The target is a response regulator transcription factor from Alphaproteobacteria, or possibly one domain of it.

Target sequence: MSVEQKTRVLVIDDDPLILELVSTLLGTLECTVVGSALNGAEGLVLFTEERPDLVLLDFMMPGLSGLETLKKMLEIEPKATVVMLTAVENSAVSDDCILAGAQDFIRKDLPPNDLARRLSDLVNKIRIA

Starting nanobody binder (both chains are numbered sequentially, with no antibody scheme): QVQLQESGGGLVQPGGSLRLSCAASGSISNILSLGWYRQAPGKQREQVATIFLGGYIYYADSVKGRFTISRDNAKNTVYLQMNSLKPEDTAVYYCNALILLPGPRLPDSWGQGTQVTVSS

Folding the sequences together gives this model.
Amino acid sequence: MSVEQKTRVLVIDDDPLILELVSTLLGTLECTVVGSALNGAEGLVLFTEERPDLVLLDFMMPGLSGLETLKKMLEIEPKATVVMLTAVENSAVSDDCILAGAQDFIRKDLPPNDLARRLSDLVNKIRIA
Amino acid sequence: QVQLQESGGGLVQPGGSLRLSCAASGSISNILSLGWYRQAPGKQREQVATIFLGGYIYYADSVKGRFTISRDNAKNTVYLQMNSLKPEDTAVYYCNALILLPGPRLPDSWGQGTQVTVSS
């Protein structure tokens, strides 16, 4: 007997509208949002408590930055899958994230249907990996 | 499959109003979002206003405060009330549904489009 388990996702972004949109989209994509946080420090607590399959992590946050939060998560769990959320893609941001160990990044300033497609593609890749 | 039928386009003077309708039929239980895109001559198609399952509503910045999207769930119809129309709103407006299929695939369904022309 097998029980199909949904991808368990933690979402960390200081914009509550982004959290609401992304969580809604993930809920329709056979995911369970196991937690959401408005800052990196709360995100780290949820990360250790929930041990998610996937973290969506805002790059630009006040206080503990997204890059610092990423590094701390990978110190706790070197095999963690963390995908960064960014408002604008440039080579300096992407290089820093990849060097620090992020799996990928998603532009959160996309129109919502495009964001939904990007999230769907991401979830599908995780399931078949 | 989901079929989409638009209506309500036309010619209007600047400052005028139009109301678009889009009726959805077929496999409507699979609709994740329902709304409107537009494509002006020589431009890329852009998302204008969309209602997501769960109630989240999106508006492009260029139409905020002038356009209002609403849905009649009993009729499976979405409406776009377009007020204070400007020449730059001239475009073909397409109804769009984002469809959730097994294996988290999100194909579109598109209407045939309705022309909106804003000119003096």
């Amino acid at each position: 007997m097998s029980v199909e388990q949904k991808t368990r996702v933690l979402v960390i972004d200081d914009d509550p509208l982004i959290l609401e949109l992304v969580s809604t989209l993930l809920g329709t994509l056979e995911c369970t949002v196991v937690g959401s946080a408005l800052n990196g420090a709360e995100g780290l607590v949820l990360f250790t408590e929930e041990r998610p399959d996937l973290v969506l992590l805002d790059f630009m946050m006040p206080g503990l930055s997204g890059l610092e939060t990423l590094k701390k998560m990978l110190e706790i769990e070197p095999k963690a899958t963390v995908v960064m959320l960014t408002a604008v893609e440039n080579s300096a941001v992407s290089d820093d994230c990849i060097l620090a160990g992020a799996q990928d990044f998603i532009r959160k300033d996309l129109p919502p249907n495009d964001l939904a497609r990007r999230l769907s593609d991401l979830v599908n890749k995780i399931r078949i990996a | 499959q989901v079929q989409l039928q638009e209506s309500g386009g036309g010619l209007v003077q600047p400052g005028g109003s139009l109301r678009l309708s889009c009726a959805a039929s077929g496999s409507i239980s699979n609709i994740l979002s329902l709304g409107w895109y537009r494509q002006a001559p020589g431009k890329q198609r852009e998302q204008v206003a969309t209602i997501f399952l769960g109630g989240y509503i999106y508006y492009a910045d260029s139409v905020k405060g002038r356009f209002t999207i609403s849905r009649d769930n009993a009729k499976n119809t979405v409406y776009l009330q377009m007020n204070s129309l400007k020449p730059e709103d001239t475009a073909v407006y397409y109804c769009n549904a984002l469809i959730l299929l097994p294996g988290p695939r999100l194909p579109d369904s598109w209407g045939q489009g309705t022309q909106v022309t804003v000119s003096s």

All structures and binding effects described here were computed, and none is an experimental measurement.

## Candidate 1: Ser33Pro

In the starting design, the first lead, Ser33 of CDR1 hydrogen-bonded to the target's Asn113. Replacing it with proline brought a large predicted loss, and the binder could no longer be placed reliably. Proline has no hydroxyl or backbone NH and restricts the chain's shape, so the cause may have been the missing bond or a distorted backbone.

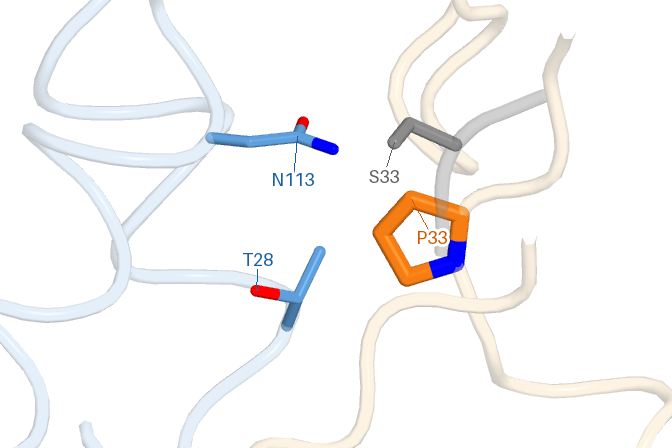
Ser33Pro near the target's Thr28 and Asn113, with the old side chain in gray, the new one in orange and target residues in blue. Only one of the repeated predictions is pictured each time, with dashes for its possible hydrogen bonds; the text counts only contacts that most of the models share.

## Candidate 2: Asp108Tyr

The binder's Asp108, in CDR3, formed a salt bridge with the target's Arg117. With tyrosine there, the predicted loss was large, and no dependable binding arrangement emerged. The replacement removed a charge and added a bulky ring at once, and this candidate alone could not separate those effects.

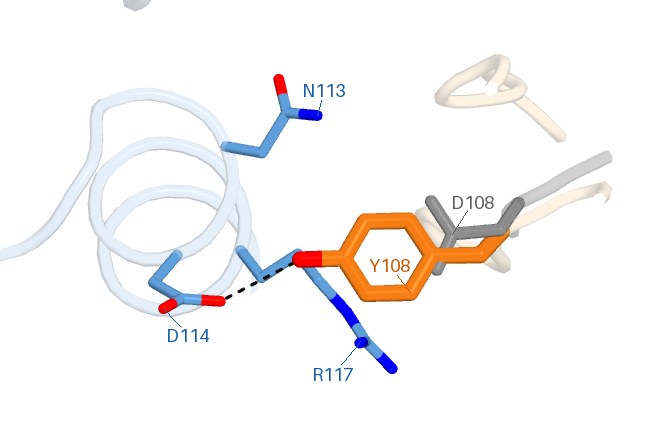
Asp108Tyr with the target's Asn113, Asp114 and Arg117.

## Candidate 3: Tyr58Gln

Tyr58 in CDR2 rested against the target's Pro112 and was replaced by glutamine. A large predicted loss followed, leaving the binder's position uncertain. Aromatic faces stack well on proline rings, and a flexible, polar glutamine probably could not supply that flat surface.

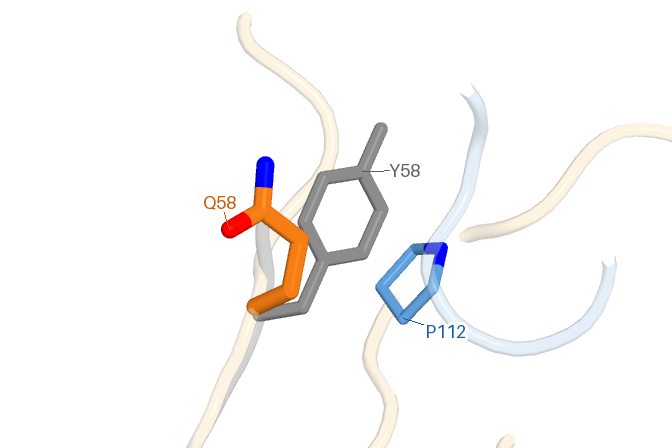
Tyr58Gln beside the target's Pro112.

## Candidate 4: Asp108Gln

This candidate put glutamine in place of the binder's Asp108, the salt-bridge partner of the target's Arg117. Predicted binding was about the same, so the current lead stayed.

Gln108 and the binder's Leu98 both packed against Arg117. The backbone of the binder's Gly103 gained hydrogen bonds to the target's Glu30 and Asn124, while its Leu100 left the target's Thr28. The salt bridge thus appeared dispensable, which suggests that tyrosine's bulk or shape had been the greater problem.

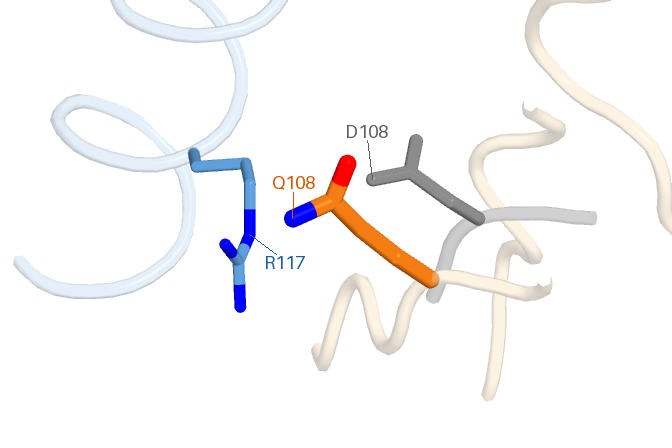
Asp108Gln beside the target's Arg117.

## Candidate 5: Leu98Asp

Leu98 in CDR3, which lay against the target's Asn113, became aspartate. The result was a large predicted loss, with no trustworthy model of the complex. Although the target's Arg117 was nearby, shielding a carboxylate from water is costly, and that cost probably outweighed any attraction.

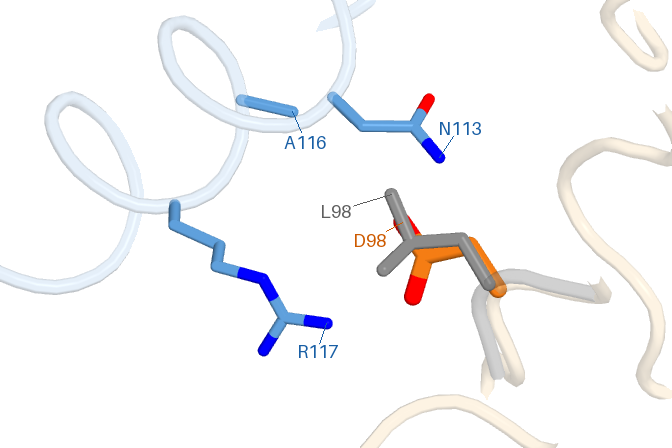
Leu98Asp, laid onto the earlier design's pose, with the target's Asn113, Ala116 and Arg117.

## Candidate 6: Arg105Tyr

Arg105 in CDR3 had no lasting contact with the target. Exchanging it for tyrosine left the prediction essentially unchanged, and the replacement was not kept.

Tyr105 found no steady partner either, which probably explains the indifference. Elsewhere, the binder's Tyr56 reached the target's Glu20 and Thr24, its Pro104 met the target's Asn124, and its Leu100 lost the target's Thr28, all to no net effect.

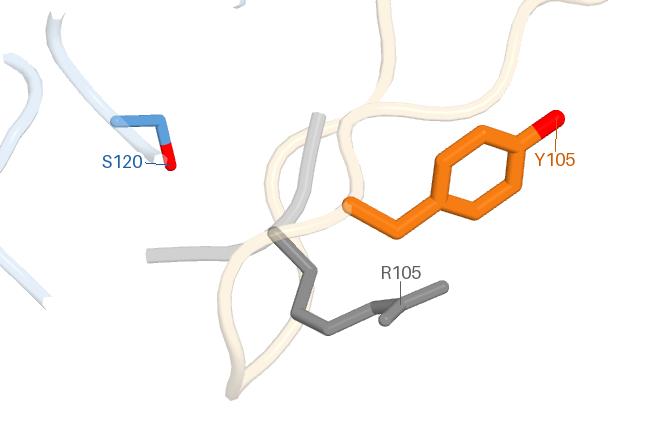
Arg105Tyr near the target's Ser120.

## Candidate 7: Phe52Trp

Phe52 in CDR2 packed against the target's Leu25 and Pro112. Tryptophan in its place produced neither a predicted gain nor a loss, and the current lead stood.

The larger ring kept those contacts, extended to the target's Asn113 and Ala116, and hydrogen-bonded to Asn113. The backbone of the binder's Pro104 also bonded to the target's Asn124. However, the binder's framework residue Gln47 lost its hydrogen bonds to Asn113, so the gains may simply have been offset.

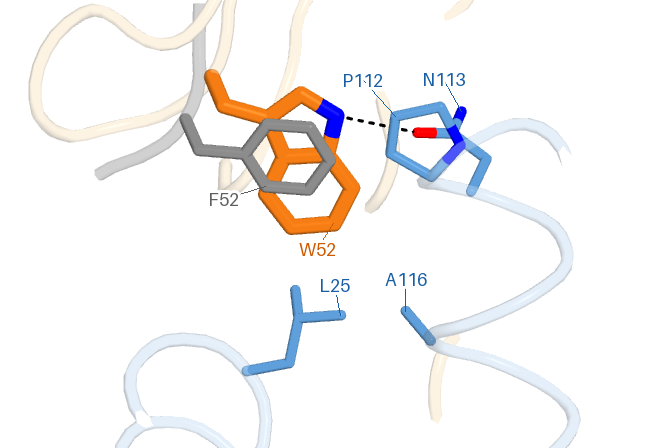
Phe52Trp with the target's Leu25, Pro112, Asn113 and Ala116.

## Candidate 8: Tyr56Leu

Tyr56 in CDR2, which touched the target's Leu21, was changed to leucine. This gave a predicted loss. Leu56 still met Leu21, and the binder's Pro104 picked up the target's Asn124, so the contacts did not explain the decline. A shorter, branched side chain may have covered this surface less well.

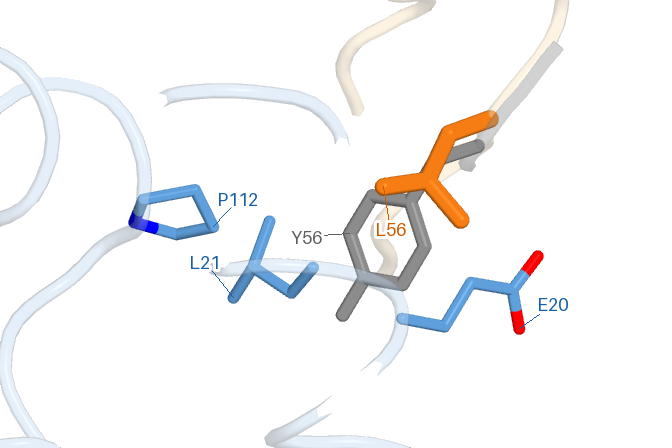
Tyr56Leu with the target's Glu20, Leu21 and Pro112.

## Candidate 9: Asn96Gln+Leu106Tyr

Both replacements lay in CDR3, where Asn96 hydrogen-bonded to the target's Asn113 and Leu106 nestled among the target's Leu29, Ala116, Arg117 and Ser120. Together they led to a predicted loss.

Both new residues kept the old contacts, and Tyr106 added a hydrogen bond to the target's Thr28. But the binder's Leu32 came away from Thr28, and its Gln47 lost the bond to the Asn113 backbone. Larger side chains may have nudged their neighbors out of place, though neither replacement could be blamed individually.

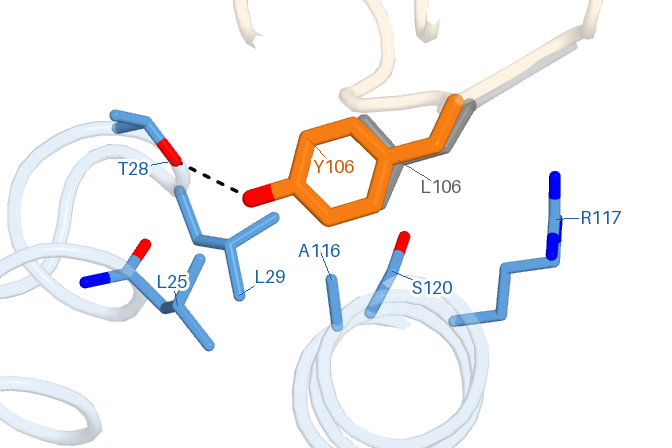
Leu106Tyr with the target's Leu25, Thr28, Leu29, Ala116, Arg117 and Ser120.

## Candidate 10: Phe52Tyr

Here a hydroxyl was added to the binder's Phe52, the ring lying on the target's Leu25 and Pro112. The candidate delivered a predicted gain and became the current lead.

Tyr52 preserved the packing and hydrogen-bonded to both the side chain and the backbone of the target's Asn113. Unlike tryptophan, it did so without costing the binder's Gln47 its bonds, a likely reason for the difference. In CDR3, the Gly103 backbone bonded to the target's Asn124 and Pro104 settled against the target's Ser120 and Val123, while Leu100 left the target's Thr28.

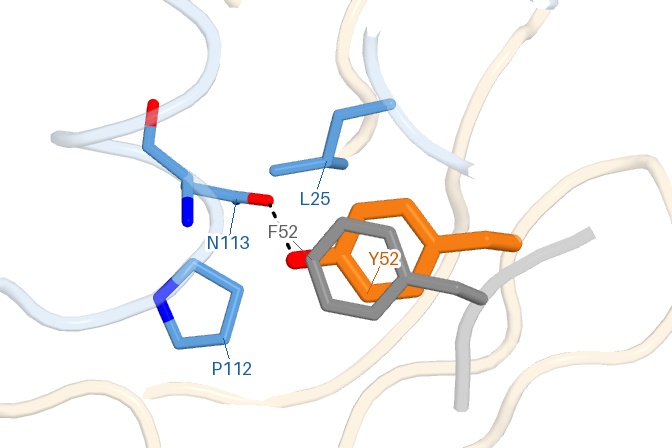
Phe52Tyr with the target's Leu25, Pro112 and Asn113.

## Candidate 11: Tyr52Ala

The binder's Tyr52, now engaging the target's Leu25, Pro112 and Asn113, was cut back to alanine. The predicted loss was large, and tyrosine was retained.

Ala52 only grazed the target's Leu21 and Pro112, and the binder shifted. Its Leu32 moved from the target's Thr28 to Leu25, its Thr50 and Tyr56 met the target's Pro112 and Ile18 respectively, and its Gln47 stopped bonding to Asn113. An aromatic ring here seemed to hold the surrounding interface in register.

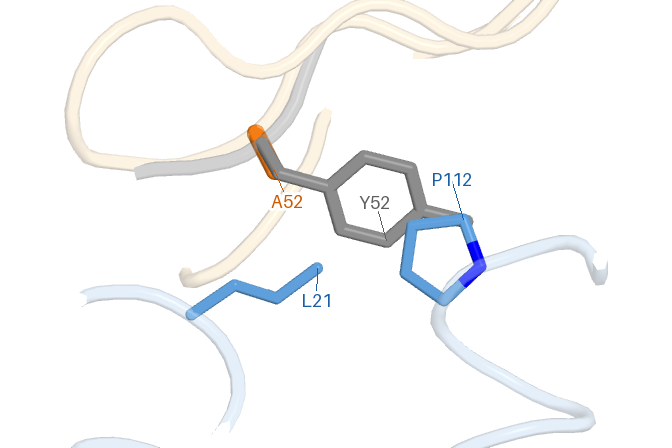
Tyr52Ala, with the old binder laid onto the new pose, near the target's Leu21 and Pro112.

## Candidate 12: Leu32Ile

Leu32 in CDR1 leaned on the target's Thr28 and was swapped for its isomer, isoleucine. A predicted gain made this the current lead, now carrying Ile32 and Tyr52. Ile32 touched the same threonine, so the contacts offered no explanation. Branching closer to the backbone may have improved the fit or steadied the loop.

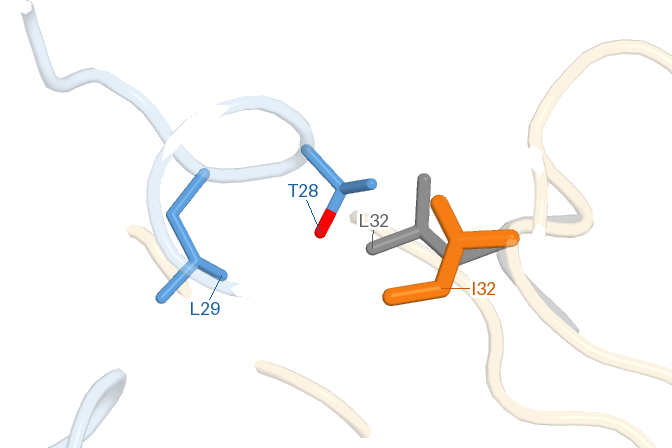
Leu32Ile with the target's Thr28 and Leu29.

## Candidate 13: Pro102Val

Pro102 in CDR3, which made no steady contact with the target, became valine. The prediction hardly moved, and the current lead kept its proline. Val102 also stayed clear of the target, and the loop apparently did not depend on proline's rigidity at this position.

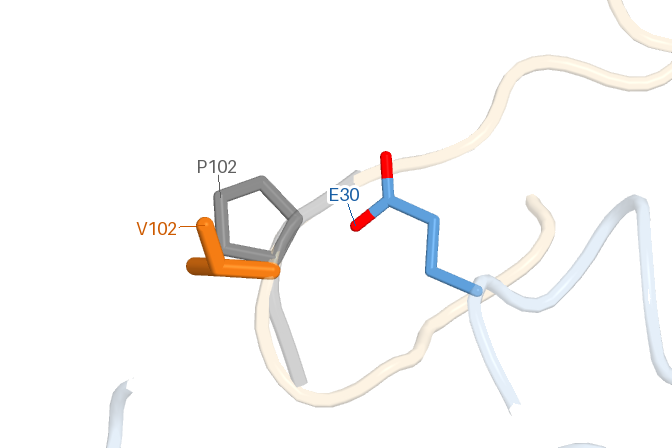
Pro102Val near the target's Glu30.

## Candidate 14: Asn96Ser+Gly103Leu

In CDR3, Asn96 hydrogen-bonded to the target's Asn113, and the Gly103 backbone did the same with the target's Asn124. Changing them to serine and leucine caused a large predicted loss, with no credible placement of the binder. Serine may have been too short to reach, or leucine may have disfavored a loop shape that glycine allowed. The pairing left the cause open.

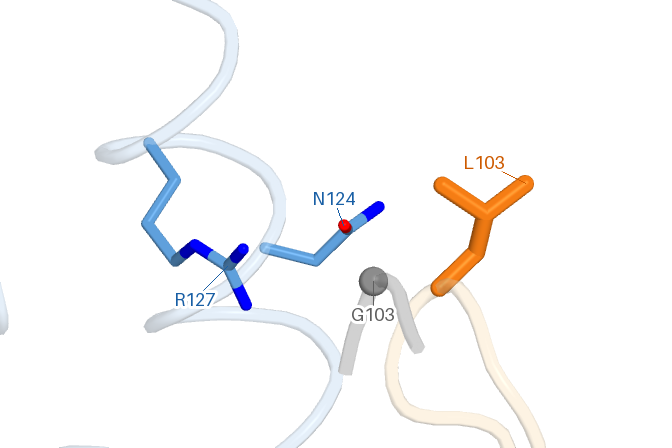
Gly103Leu with the target's Asn124 and Arg127.

## Candidate 15: Tyr56Met+Pro107Ala

Tyr56 in CDR2 sat against the target's Leu21, while Pro107 in CDR3 had no stable target contact. Methionine and alanine at these positions yielded a predicted gain, and both were carried into the current lead.

Met56 touched the target's Thr24 as well as Leu21, and its long, unbranched chain may have followed that helix better than leucine had. Ala107 made no steady contact, but the binder's neighboring Leu106 regained its packing on the target's Arg117, perhaps because the loop had relaxed. Either replacement, or both, could have been responsible.

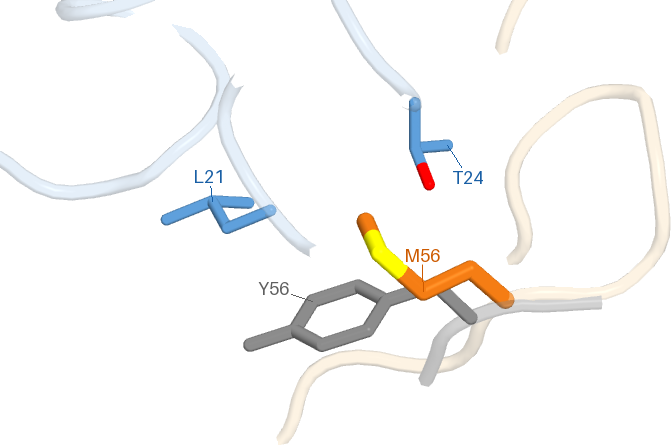
Tyr56Met with the target's Leu21 and Thr24.

## Candidate 16: Arg105His

In the current lead, Arg105 of CDR3 just brushed the target's Asn124. Histidine there made no appreciable difference to predicted binding and was not adopted. His105 only skimmed the target's Ser120 and Asn124. As with tyrosine earlier, the position seemed too peripheral for the exchange to matter.

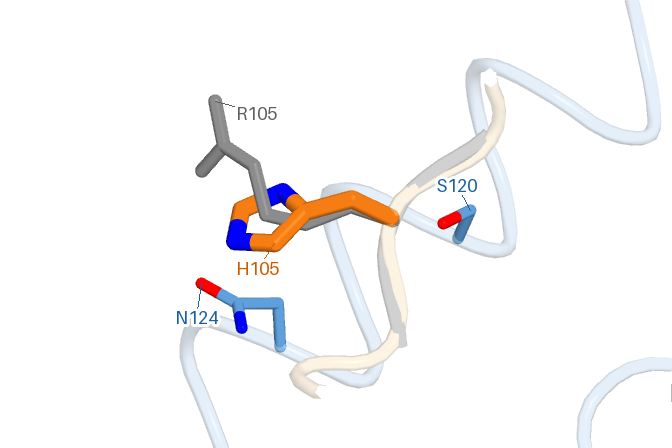
Arg105His with the target's Ser120 and Asn124.

## The final design and the target's preferences

The best design was candidate 15, carrying Leu32Ile+Phe52Tyr+Tyr56Met+Pro107Ala. It showed a large predicted gain over the start, and its interface was modelled with confidence.

Final sequence: QVQLQESGGGLVQPGGSLRLSCAASGSISNIISLGWYRQAPGKQREQVATIYLGGMIYYADSVKGRFTISRDNAKNTVYLQMNSLKPEDTAVYYCNALILLPGPRLADSWGQGTQVTVSS

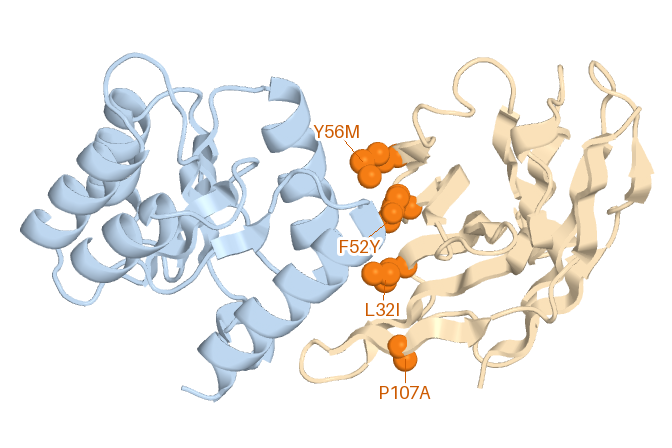
The final complex, with the target in pale blue, the binder in pale orange and side chains that differ from the start as orange spheres.

The predictions favor a binder organized around the target's Pro112 and Asn113. In the final model, the binder's Tyr37, Gln47, Tyr52 and Asn96 hydrogen-bonded to Asn113, Leu98 packed against it, and the rings of Tyr52 and Tyr58 covered Pro112. Binder position 52 favors an aromatic residue, with tyrosine the best of those tried, while the results support keeping a ring at 58 and a nonpolar side chain at 98.

Along the target's helices, the models favor nonpolar packing. The binder's Ile32 met Thr28, and its Met56, tested only together with Ala107, spanned Leu21 and Thr24. In CDR3, Leu100, Pro104 and Leu106 gathered around the target's Leu29, with Leu106 extending to Ala116, Arg117 and Ser120, and the Gly103 backbone bonding to Asn124. Opposite the target's Arg117, binder position 108 accepted aspartate or glutamine, and positions 102 and 105 tolerated the replacements tried.

The predictions argue against proline at binder position 33, alanine at 52, leucine at 56, glutamine at 58, aspartate at 98 and tyrosine at 108. They also counsel keeping the binder's Asn96, Gly103 and Leu106, although these were changed only in pairs. Above all, they favor additions that leave the hydrogen bonds around the target's Asn113 intact.